How can an antibody grip a surface where acidic side chains sit right beside hydrophobic ones? Carboxylates are costly to pull out of water unless they find polar partners, while leucines and isoleucines call for close nonpolar cover. This is the problem posed by a site on a RelE/ParE family toxin, from a type II toxin-antitoxin system of the Rhizobium/Agrobacterium group.

The target's sequence is: MIVIIKPAARSDILRQVDYYGGIGLRDIGERFLVSVQSSIDVLTTAPLGGSPRYFADEELLGLRSWPVKSFEAFRIYYIPQDDRLIVVRVLHGRRDVEGIFDEDPDADH

The starting antibody Fv is: VH: EVQLVESGGGLVKPGGSLRLSCAASGFTFSNHHMNWVRQAPGKGLEWVGRIGTKFSGNPTDYAAPVKGRFTISRDDSKNTLYLQMNSLKSEDTAVYYCTTFAYELIDDYDSDYWGQGTLVTVSS VL: QSVLTQPPSVSGAPGQRVTISCTGSSSNIGGGRRVYWYQQLPGTAPKLIIYGKGKRASGVPDRFSASKSGPSASLAITGLQAEDEADYYCQSRPGSPRGPAVFGTGTKVTVL

The two are predicted to dock like this:
């Protein structure tokens, strides 16, 4: 099964790693990255294991969420397919997730 | 060399039924939500309905004019999309296309695949 | 039953700029929905030209661009060429989970 990490998800992961590094917790940032990878590896063997999520945007049809192991305030938002797993976002659970997915990404012209 | 080939169109009387098929090749059919779009002669495009992937639970959605009369199904083992059309009306006369629509989040690349269309004529 | 209204036709000479409006409502385009643009050459199936956040589809020249403001969207073609003579459709996709996709009324572009 091929893992596709979309640009926004990559940015989410890197932003969190950079946050830990910037406050002197580089070791925790490295562990976060390893935990994200480990959680994705689990999903490649059990792609329907995550909780279904329903949002207005049709492009999110089939979206699921899964906690990041050892960092369970963070959730991986993904769409499983037959031969691939598409990681859409990696977000902290206290953020307004419904607002994030329902916002117009193209407000600027 | 992606292909979508519709078949099963023809002439039918009002109240009749037809079943359209769309044979897919050159891509992983099971990864795509599939759509039917129709175009009456000399008219614009009209979305007919959609069936999602098996990973989304194969949800179906229909345009209001066809809801209850048309049924979309798919067979991923045969790479084939179907449209069962019942209680046909003259307003259903159109070229019928199957298409994948491009979805940025589901597909890495341009997945705008369309068939050539099949003509359905509903006439007394 | 939402409607996306387009002008029936626009025309321009080779090299000119034309724009095609697509007017919806606060419940579709004005509600933040993505707007897609299709080109249909005579006798052929439609082809996507703009998708996602205004990204051009593969092989579409950079003289095609799109914008969105409030309940309206616009497709612009600069450097108009004879091969651009076609019908053009905007499309919005569902804003409720699993709602209908909606095509615009269509615009014929004529190259003079």
């Amino acid at each position: 099964m091929i893992v596709i990490i979309k640009p926004a998800a990559r940015s989410d992961i890197l932003r969190q790693v950079d946050y830990y590094g910037g406050i002197g917790l580089r070791d925790i940032g490295e562990r976060f990255l390893v935990s994200v990878q480990s959680s994705i590896d689990v999903l490649t063997t059990a792609p329907l294991g995550g909780s279904p999520r329903y949002f207005a945007d049709e492009e999110l049809l089939g979206l699921r969420s899964w906690p990041v192991k050892s960092f369970e305030a963070f959730r991986i938002y993904y769409i499983p397919q037959d031969d691939r797993l598409i990681v859409v976002r990696v977000l902290h659970g206290r953020r307004d997730v419904e607002g994030i997915f329902d916002e117009d990404p193209d407000a600027d012209h | 060399e992606v292909q979508l080939v519709e078949s099963g169109g023809g002439l039918v009387k009002p109240g009749g039924s037809l079943r359209l098929s769309c044979a897919a090749s050159g891509f992983t059919f099971s990864n795509h939500h599939m759509n039917w779009v129709r175009q009456a002669p000399g008219k614009g495009l009209e979305w007919v309905g959609r069936i999602g992937t098996k990973f989304s639970g194969n949800p179906t959605d229909y345009a209001a004019p066809v809801k209850g009369r048309f049924t979309i199904s798919r067979d991923d083992s045969k790479n084939t999309l179907y449209l069962q059309m019942n209680s046909l009306k003259s307003e259903d006369t159109a070229v019928y296309y199957c298409t994948t629509f491009a979805y940025e989040l589901i597909d890495d690349y341009d997945s705008d695949y369309w068939g050539q269309g099949t003509l359905v004529t509903v006439s007394s | 039953q939402s409607v996306l209204t387009q002008p029936p036709s626009v025309s321009g000479a080779p090299g000119q700029r034309v724009t095609i409006s697509c007017t919806g409502s606060s419940s579709n385009i004005g509600g933040g929905r993505r707007v897609y643009w299709y080109q249909q050459l005579p006798g052929t199936a439609p082809k996507l030209i703009i998708y996602g956040k205004g990204k051009r589809a593969s092989g579409v020249p950079d003289r095609f661009s799109a914008s969105k403001s409030g309940p309206s969207a616009s497709l612009a073609i600069t450097g108009l060429q004879a091969e651009d003579e076609a019908d053009y459709y905007c499309q919005s996709r569902p804003g409720s989970p699993r709602g209908p996709a909606v095509f615009g009324t269509g615009t014929k572009v004529t190259v003079l």

All structures and outcomes here are computed predictions, plausible but unconfirmed by experiment. Residues are numbered sequentially along each chain, not by an antibody scheme. Each mutant is built on and compared with the working design, the best so far.

What happens with heavy-chain Phe55Tyr, in CDR-H2? The change is predicted to be helpful and is kept. Both rings lie against target Pro80, Gln81 and Asp82, and the tyrosine adds a hydrogen bond to Asp82. That bond may account for the gain, which comes despite a lost salt bridge between heavy-chain Asp108 and target Lys6.

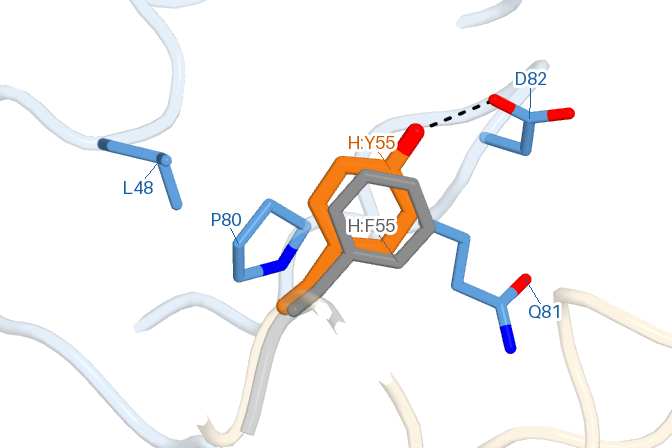
Heavy-chain Phe55Tyr, with the old side chain in gray, the new one in orange, and target Leu48, Pro80, Gln81 and Asp82 in blue. Only one of the repeated predictions is pictured each time, with dashes for its possible hydrogen bonds; some don't hold up in repeat predictions, and the text doesn't count them.

How does light-chain Arg93Tyr, in CDR-L3, fare? Predicted binding is stronger, and the mutant becomes the working design. A salt bridge to target Glu58 gives way to a ring resting against that glutamate. Glu58 also loses heavy-chain Arg50 but gains a hydrogen bond from light-chain Tyr36, which suggests that packing and a neutral donor can serve it better than charge pairing does.

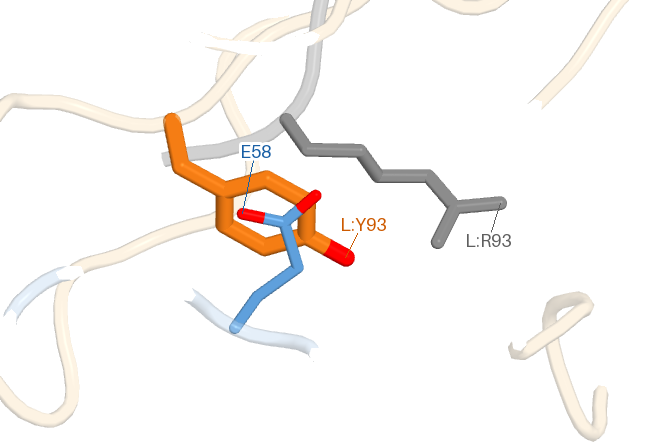
Light-chain Arg93Tyr beside target Glu58.

What comes of heavy-chain Gly52Leu + Ile106Val? The pair gives a predicted gain and is carried forward. In CDR-H2, leucine reaches target Leu61, where glycine has no steady contact, and heavy-chain Tyr103 closes onto the same residue. In CDR-H3, valine preserves the packing against target Ile79 and Ile86, though a backbone hydrogen bond to target Arg84 drops out. Burying Leu61 is a plausible cause, but neither change is tested alone.

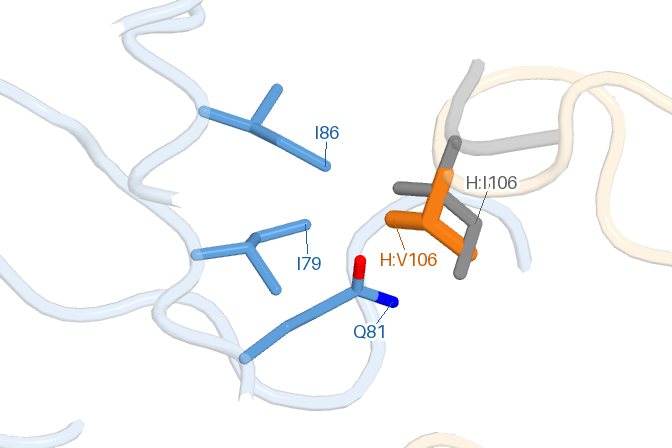
Heavy-chain Ile106Val with target Ile79, Gln81 and Ile86.

What does light-chain Tyr36Phe, in CDR-L1, do? It brings a large predicted loss and is discarded. Tyrosine both touches target Glu58 and hydrogen-bonds to it, and phenylalanine lacks the hydroxyl for that bond. The mutant cannot be placed reliably on the target, so a carboxylate left without its donor is only an inferred explanation.

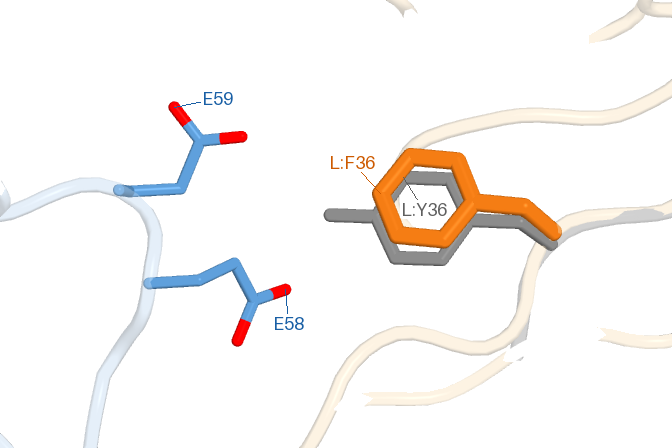
Light-chain Tyr36Phe, laid onto the earlier design's pose, near target Glu58 and Glu59.

What is the effect of light-chain Arg98Ala, in CDR-L3? Predicted binding is weaker, so arginine stays. Its long side chain leans on target Tyr54, whereas alanine instead makes a backbone-to-backbone hydrogen bond with target Phe55. Heavy-chain Tyr55 also loses its hold on target Leu48 and Arg64, and the new contacts apparently do not repay those given up.

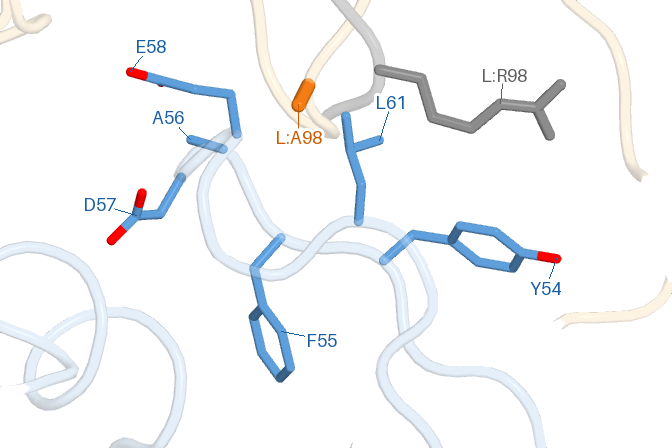
Light-chain Arg98Ala with target Tyr54, Phe55 and Ala56.

How does the design respond to heavy-chain Ser56Tyr, in CDR-H2? The change is predicted to be very harmful and is dropped. Serine only grazes target Tyr54, Gly62 and Arg64, and with tyrosine no dependable complex emerges. There may simply be too little room for a ring.

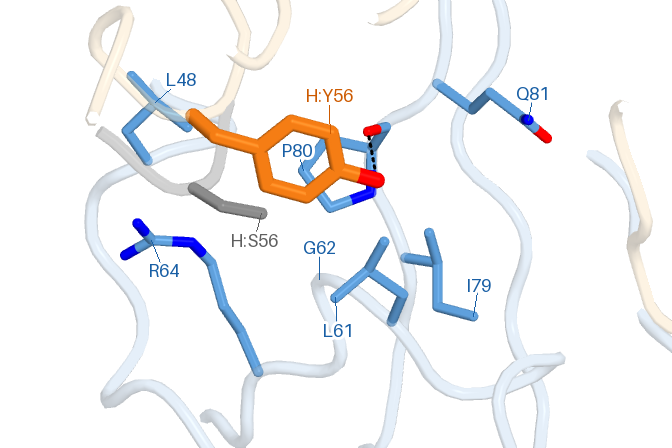
Heavy-chain Ser56Tyr near target Leu61, Gly62 and Arg64.

What about heavy-chain Tyr55Gln + light-chain Pro97Ile? The predicted loss is large, and neither change is kept. The tyrosine spans target Leu48 and Pro80 through Asp82, while the CDR-L3 proline sits against target Tyr54 and Phe55. The mutant's binding mode is uncertain. Losing a broad aromatic face, losing proline's restraint on the loop, or both could be responsible.

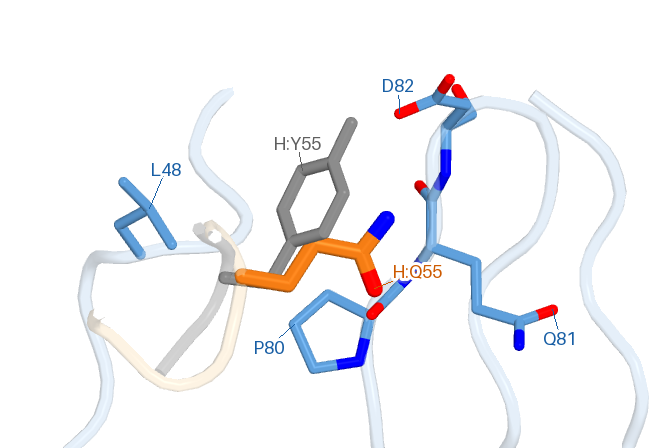
Heavy-chain Tyr55Gln, overlaid on the earlier design's pose, with target Leu48, Pro80, Gln81 and Asp82.

What follows from light-chain Tyr93Arg? This reversal is predicted to be harmful, and tyrosine remains. Arginine still touches target Glu58 and adds a salt bridge, but Glu58 loses its salt bridge to light-chain Arg34 and its hydrogen bond to light-chain Tyr36. The added charge seems to displace the glutamate's other partners.

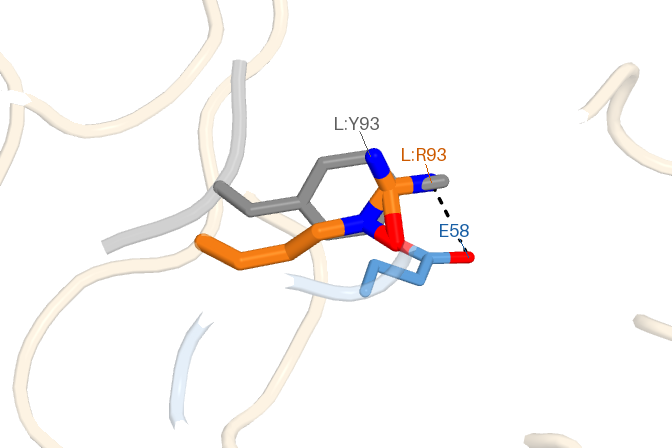
Light-chain Tyr93Arg next to target Glu58.

What follows from heavy-chain Tyr55Phe? This reversal is predicted to be harmless, with no clear gain either, so the working design keeps tyrosine. Phenylalanine gives up hydrogen bonding to target Asp82 but retains the ring's packing and the backbone bond to target Arg64. In this background the hydroxyl appears dispensable, despite its earlier benefit.

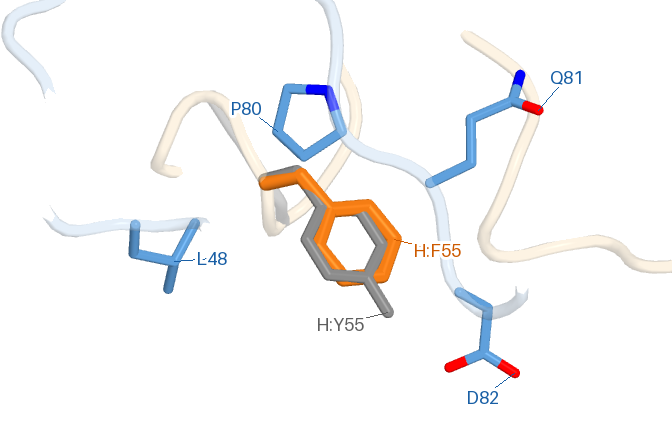
Heavy-chain Tyr55Phe with target Leu48, Pro80, Gln81 and Asp82.

How does heavy-chain Ala102Ile + Glu104Ala + Asp110Asn, together with light-chain Gly52Arg, turn out? Predicted binding is stronger, and all four changes are adopted. The CDR-L2 arginine lies against target Glu59 and forms a salt bridge with it, where glycine offers no steady contact. Light-chain Arg34 now pairs with Glu59 too.

In CDR-H3, heavy-chain Ala104 trades a backbone hydrogen bond to that glutamate for packing and removes a nearby negative charge, while heavy-chain Ile102 and Asn110 make no lasting contact. A more positive setting for Glu59 probably helps, though no single change can take the credit.

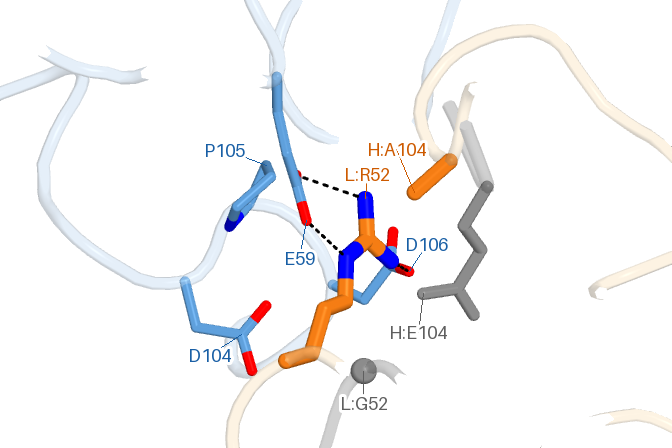
Light-chain Gly52Arg and heavy-chain Glu104Ala with target Glu59, Asp104, Pro105 and Asp106.

Where does light-chain Tyr93Ala lead? It leads to a large predicted loss and is set aside. Alanine scarcely reaches target Glu58, which the ring covers, and heavy-chain Ser30 and Lys54 lose their polar links to target Asp82. Tyrosine's advantage over arginine therefore seems to involve the ring itself, beyond the removal of a charge.

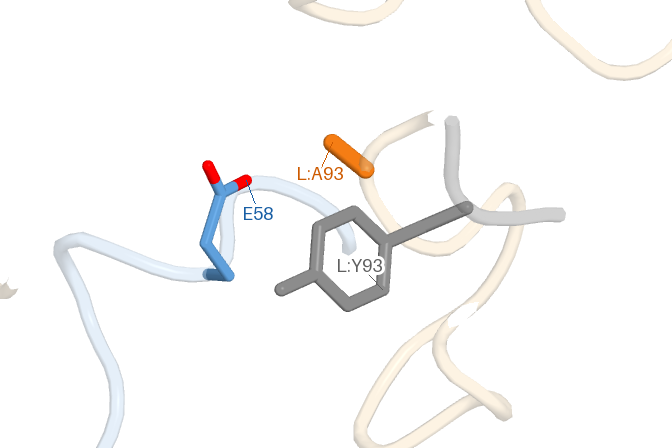
Light-chain Tyr93Ala beside target Glu58.

What results from heavy-chain Leu52Asn + light-chain Arg52Gly? The pair is predicted to be harmful and is not retained. Polar asparagine hardly meets target Leu61, and glycine forfeits both the packing and the salt bridge at target Glu59. Either loss could matter, and this mutant does not separate them.

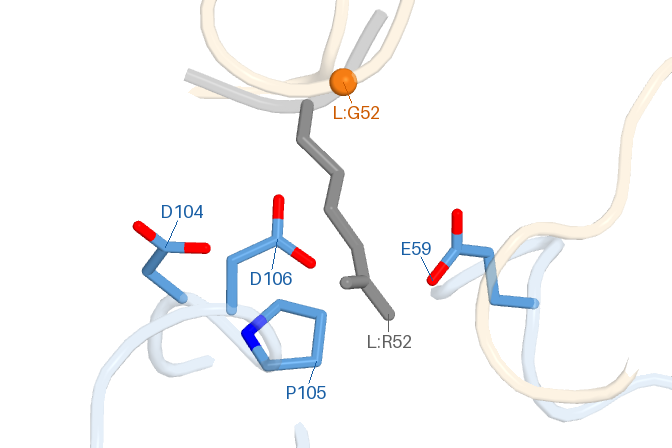
Light-chain Arg52Gly with target Glu59, Asp104, Pro105 and Asp106.

How does light-chain Pro97Glu affect the design? Predicted binding is much weaker, so proline stays. Glutamate keeps contact with target Tyr54 but loses target Phe55, and heavy-chain contacts around target Asp82 also fall away. A looser loop and a new negative charge near the target's acidic stretch are both reasonable suspects.

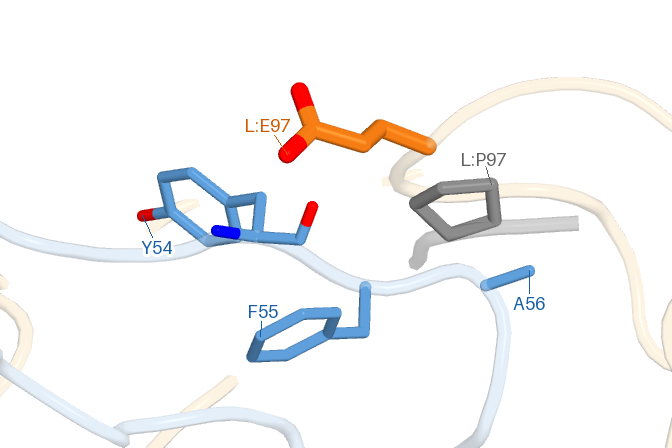
Light-chain Pro97Glu with target Tyr54, Phe55 and Ala56.

What happens when heavy-chain Leu52Phe + Tyr55Trp is combined with light-chain Gly95Pro + Ser96Ala? The result is a predicted loss, and the working design stands. Phenylalanine holds target Leu61 and adds target Tyr54. Tryptophan exchanges target Leu48 for Pro47 and lacks the hydrogen bonds to target Arg64 and Asp82. The CDR-L3 positions only brush the target before and after. A poorer fit of the larger indole is possible, but the contacts do not single out a cause.

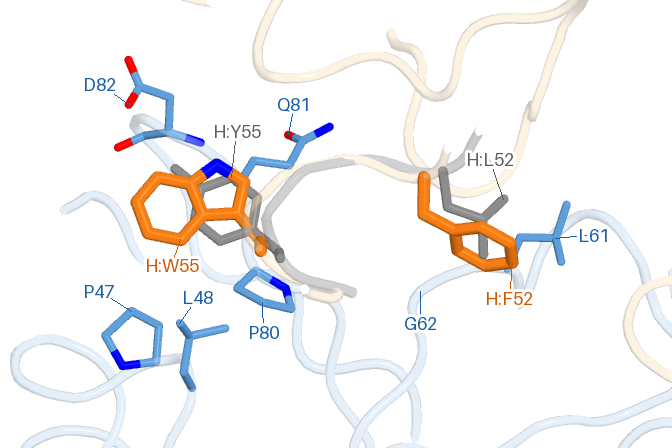
Heavy-chain Leu52Phe + Tyr55Trp with target Pro47, Leu48, Leu61, Pro80 and Asp82.

What does heavy-chain His33Val + Ser56Leu + Tyr103Leu do alongside light-chain Gly95Leu? The set is predicted to be very harmful and is rejected. Heavy-chain His33, in CDR-H1, and Tyr103, in CDR-H3, each hydrogen-bond to the backbone of target Leu61, which aliphatic side chains cannot do. The other changes put leucine where small residues skim the target. No trustworthy pose is found, so lost bonds and crowding remain conjectures.

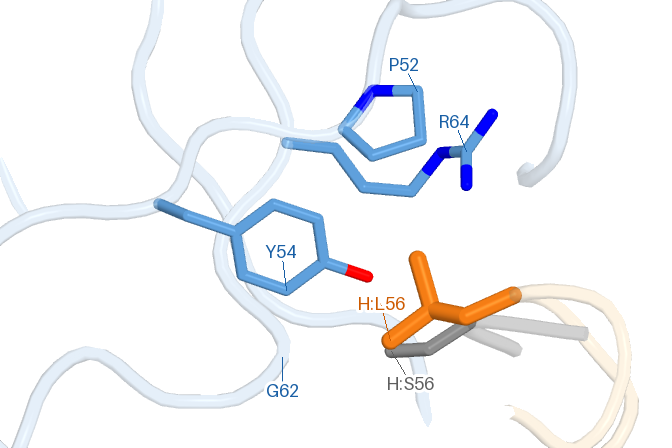
Heavy-chain Ser56Leu, placed on the earlier design's pose, near target Pro52, Tyr54, Gly62 and Arg64.

How does light-chain Tyr93Arg fare in the current working design? Here the predicted loss is large, and tyrosine is kept. Arginine again forms a salt bridge with target Glu58, but light-chain Arg34 loses its bridges to target Glu58 and Glu59, and heavy-chain Asp108 parts from target Arg84. With light-chain Arg52 now present, another cation may sharpen competition for the same carboxylates.

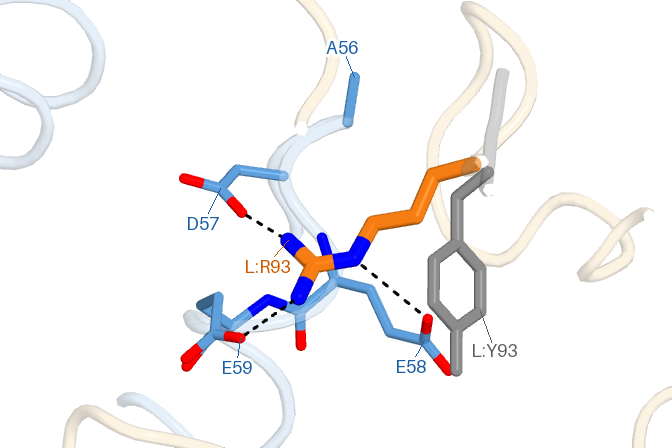
Light-chain Tyr93Arg with target Ala56, Asp57, Glu58 and Glu59.

The best design overall carries heavy-chain Gly52Leu + Phe55Tyr + Ala102Ile + Glu104Ala + Ile106Val + Asp110Asn and light-chain Gly52Arg + Arg93Tyr. Its predicted binding is much stronger than that of the starting antibody, and its interface is modelled with confidence.

Its sequence is: VH: EVQLVESGGGLVKPGGSLRLSCAASGFTFSNHHMNWVRQAPGKGLEWVGRILTKYSGNPTDYAAPVKGRFTISRDDSKNTLYLQMNSLKSEDTAVYYCTTFIYALVDDYNSDYWGQGTLVTVSS VL: QSVLTQPPSVSGAPGQRVTISCTGSSSNIGGGRRVYWYQQLPGTAPKLIIYRKGKRASGVPDRFSASKSGPSASLAITGLQAEDEADYYCQSYPGSPRGPAVFGTGTKVTVL

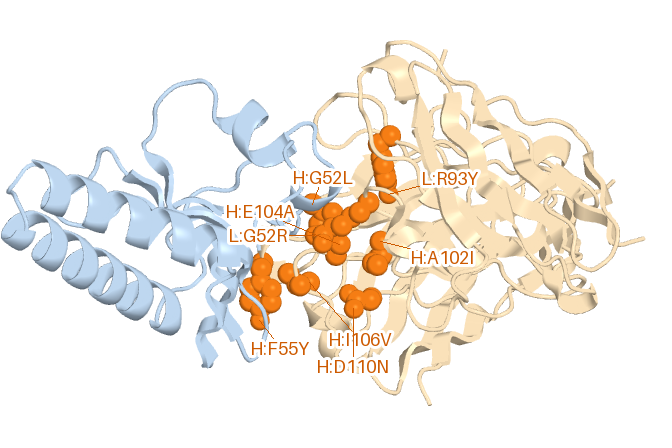
The whole final complex, with the target in pale blue, the binder in pale orange, and side chains that differ from the start as orange spheres.

Around target Asp57, Glu58 and Glu59, the predictions favor a division of labor. Arginines at light-chain 34 and 52 supply salt bridges, a tyrosine at light-chain 36 supplies a hydrogen bond, and another at light-chain 93 supplies packing. The tyrosines have the clearest support, since each is changed on its own.

Elsewhere the predictions favor fitted cover: tyrosine or phenylalanine at heavy-chain 55 against target Pro80 through Asp82, and light-chain Pro97 and Arg98 at the patch formed by target Tyr54 and Phe55. Combined changes lend less direct support to heavy-chain Leu52 on target Leu61, heavy-chain His33 and Tyr103 as partners for its backbone, and a small neutral residue at heavy-chain 104. Heavy-chain Leu105 and Val106 cover the target's hydrophobic strand residues in the final model.

The changes to avoid, according to the predictions, are bulk at heavy-chain 56, glutamate at light-chain 97, loss of the hydroxyl at light-chain 36, and trimming light-chain 93 or 98 to alanine. They also disfavor arginine at light-chain 93, even though it forms a salt bridge with this acidic site.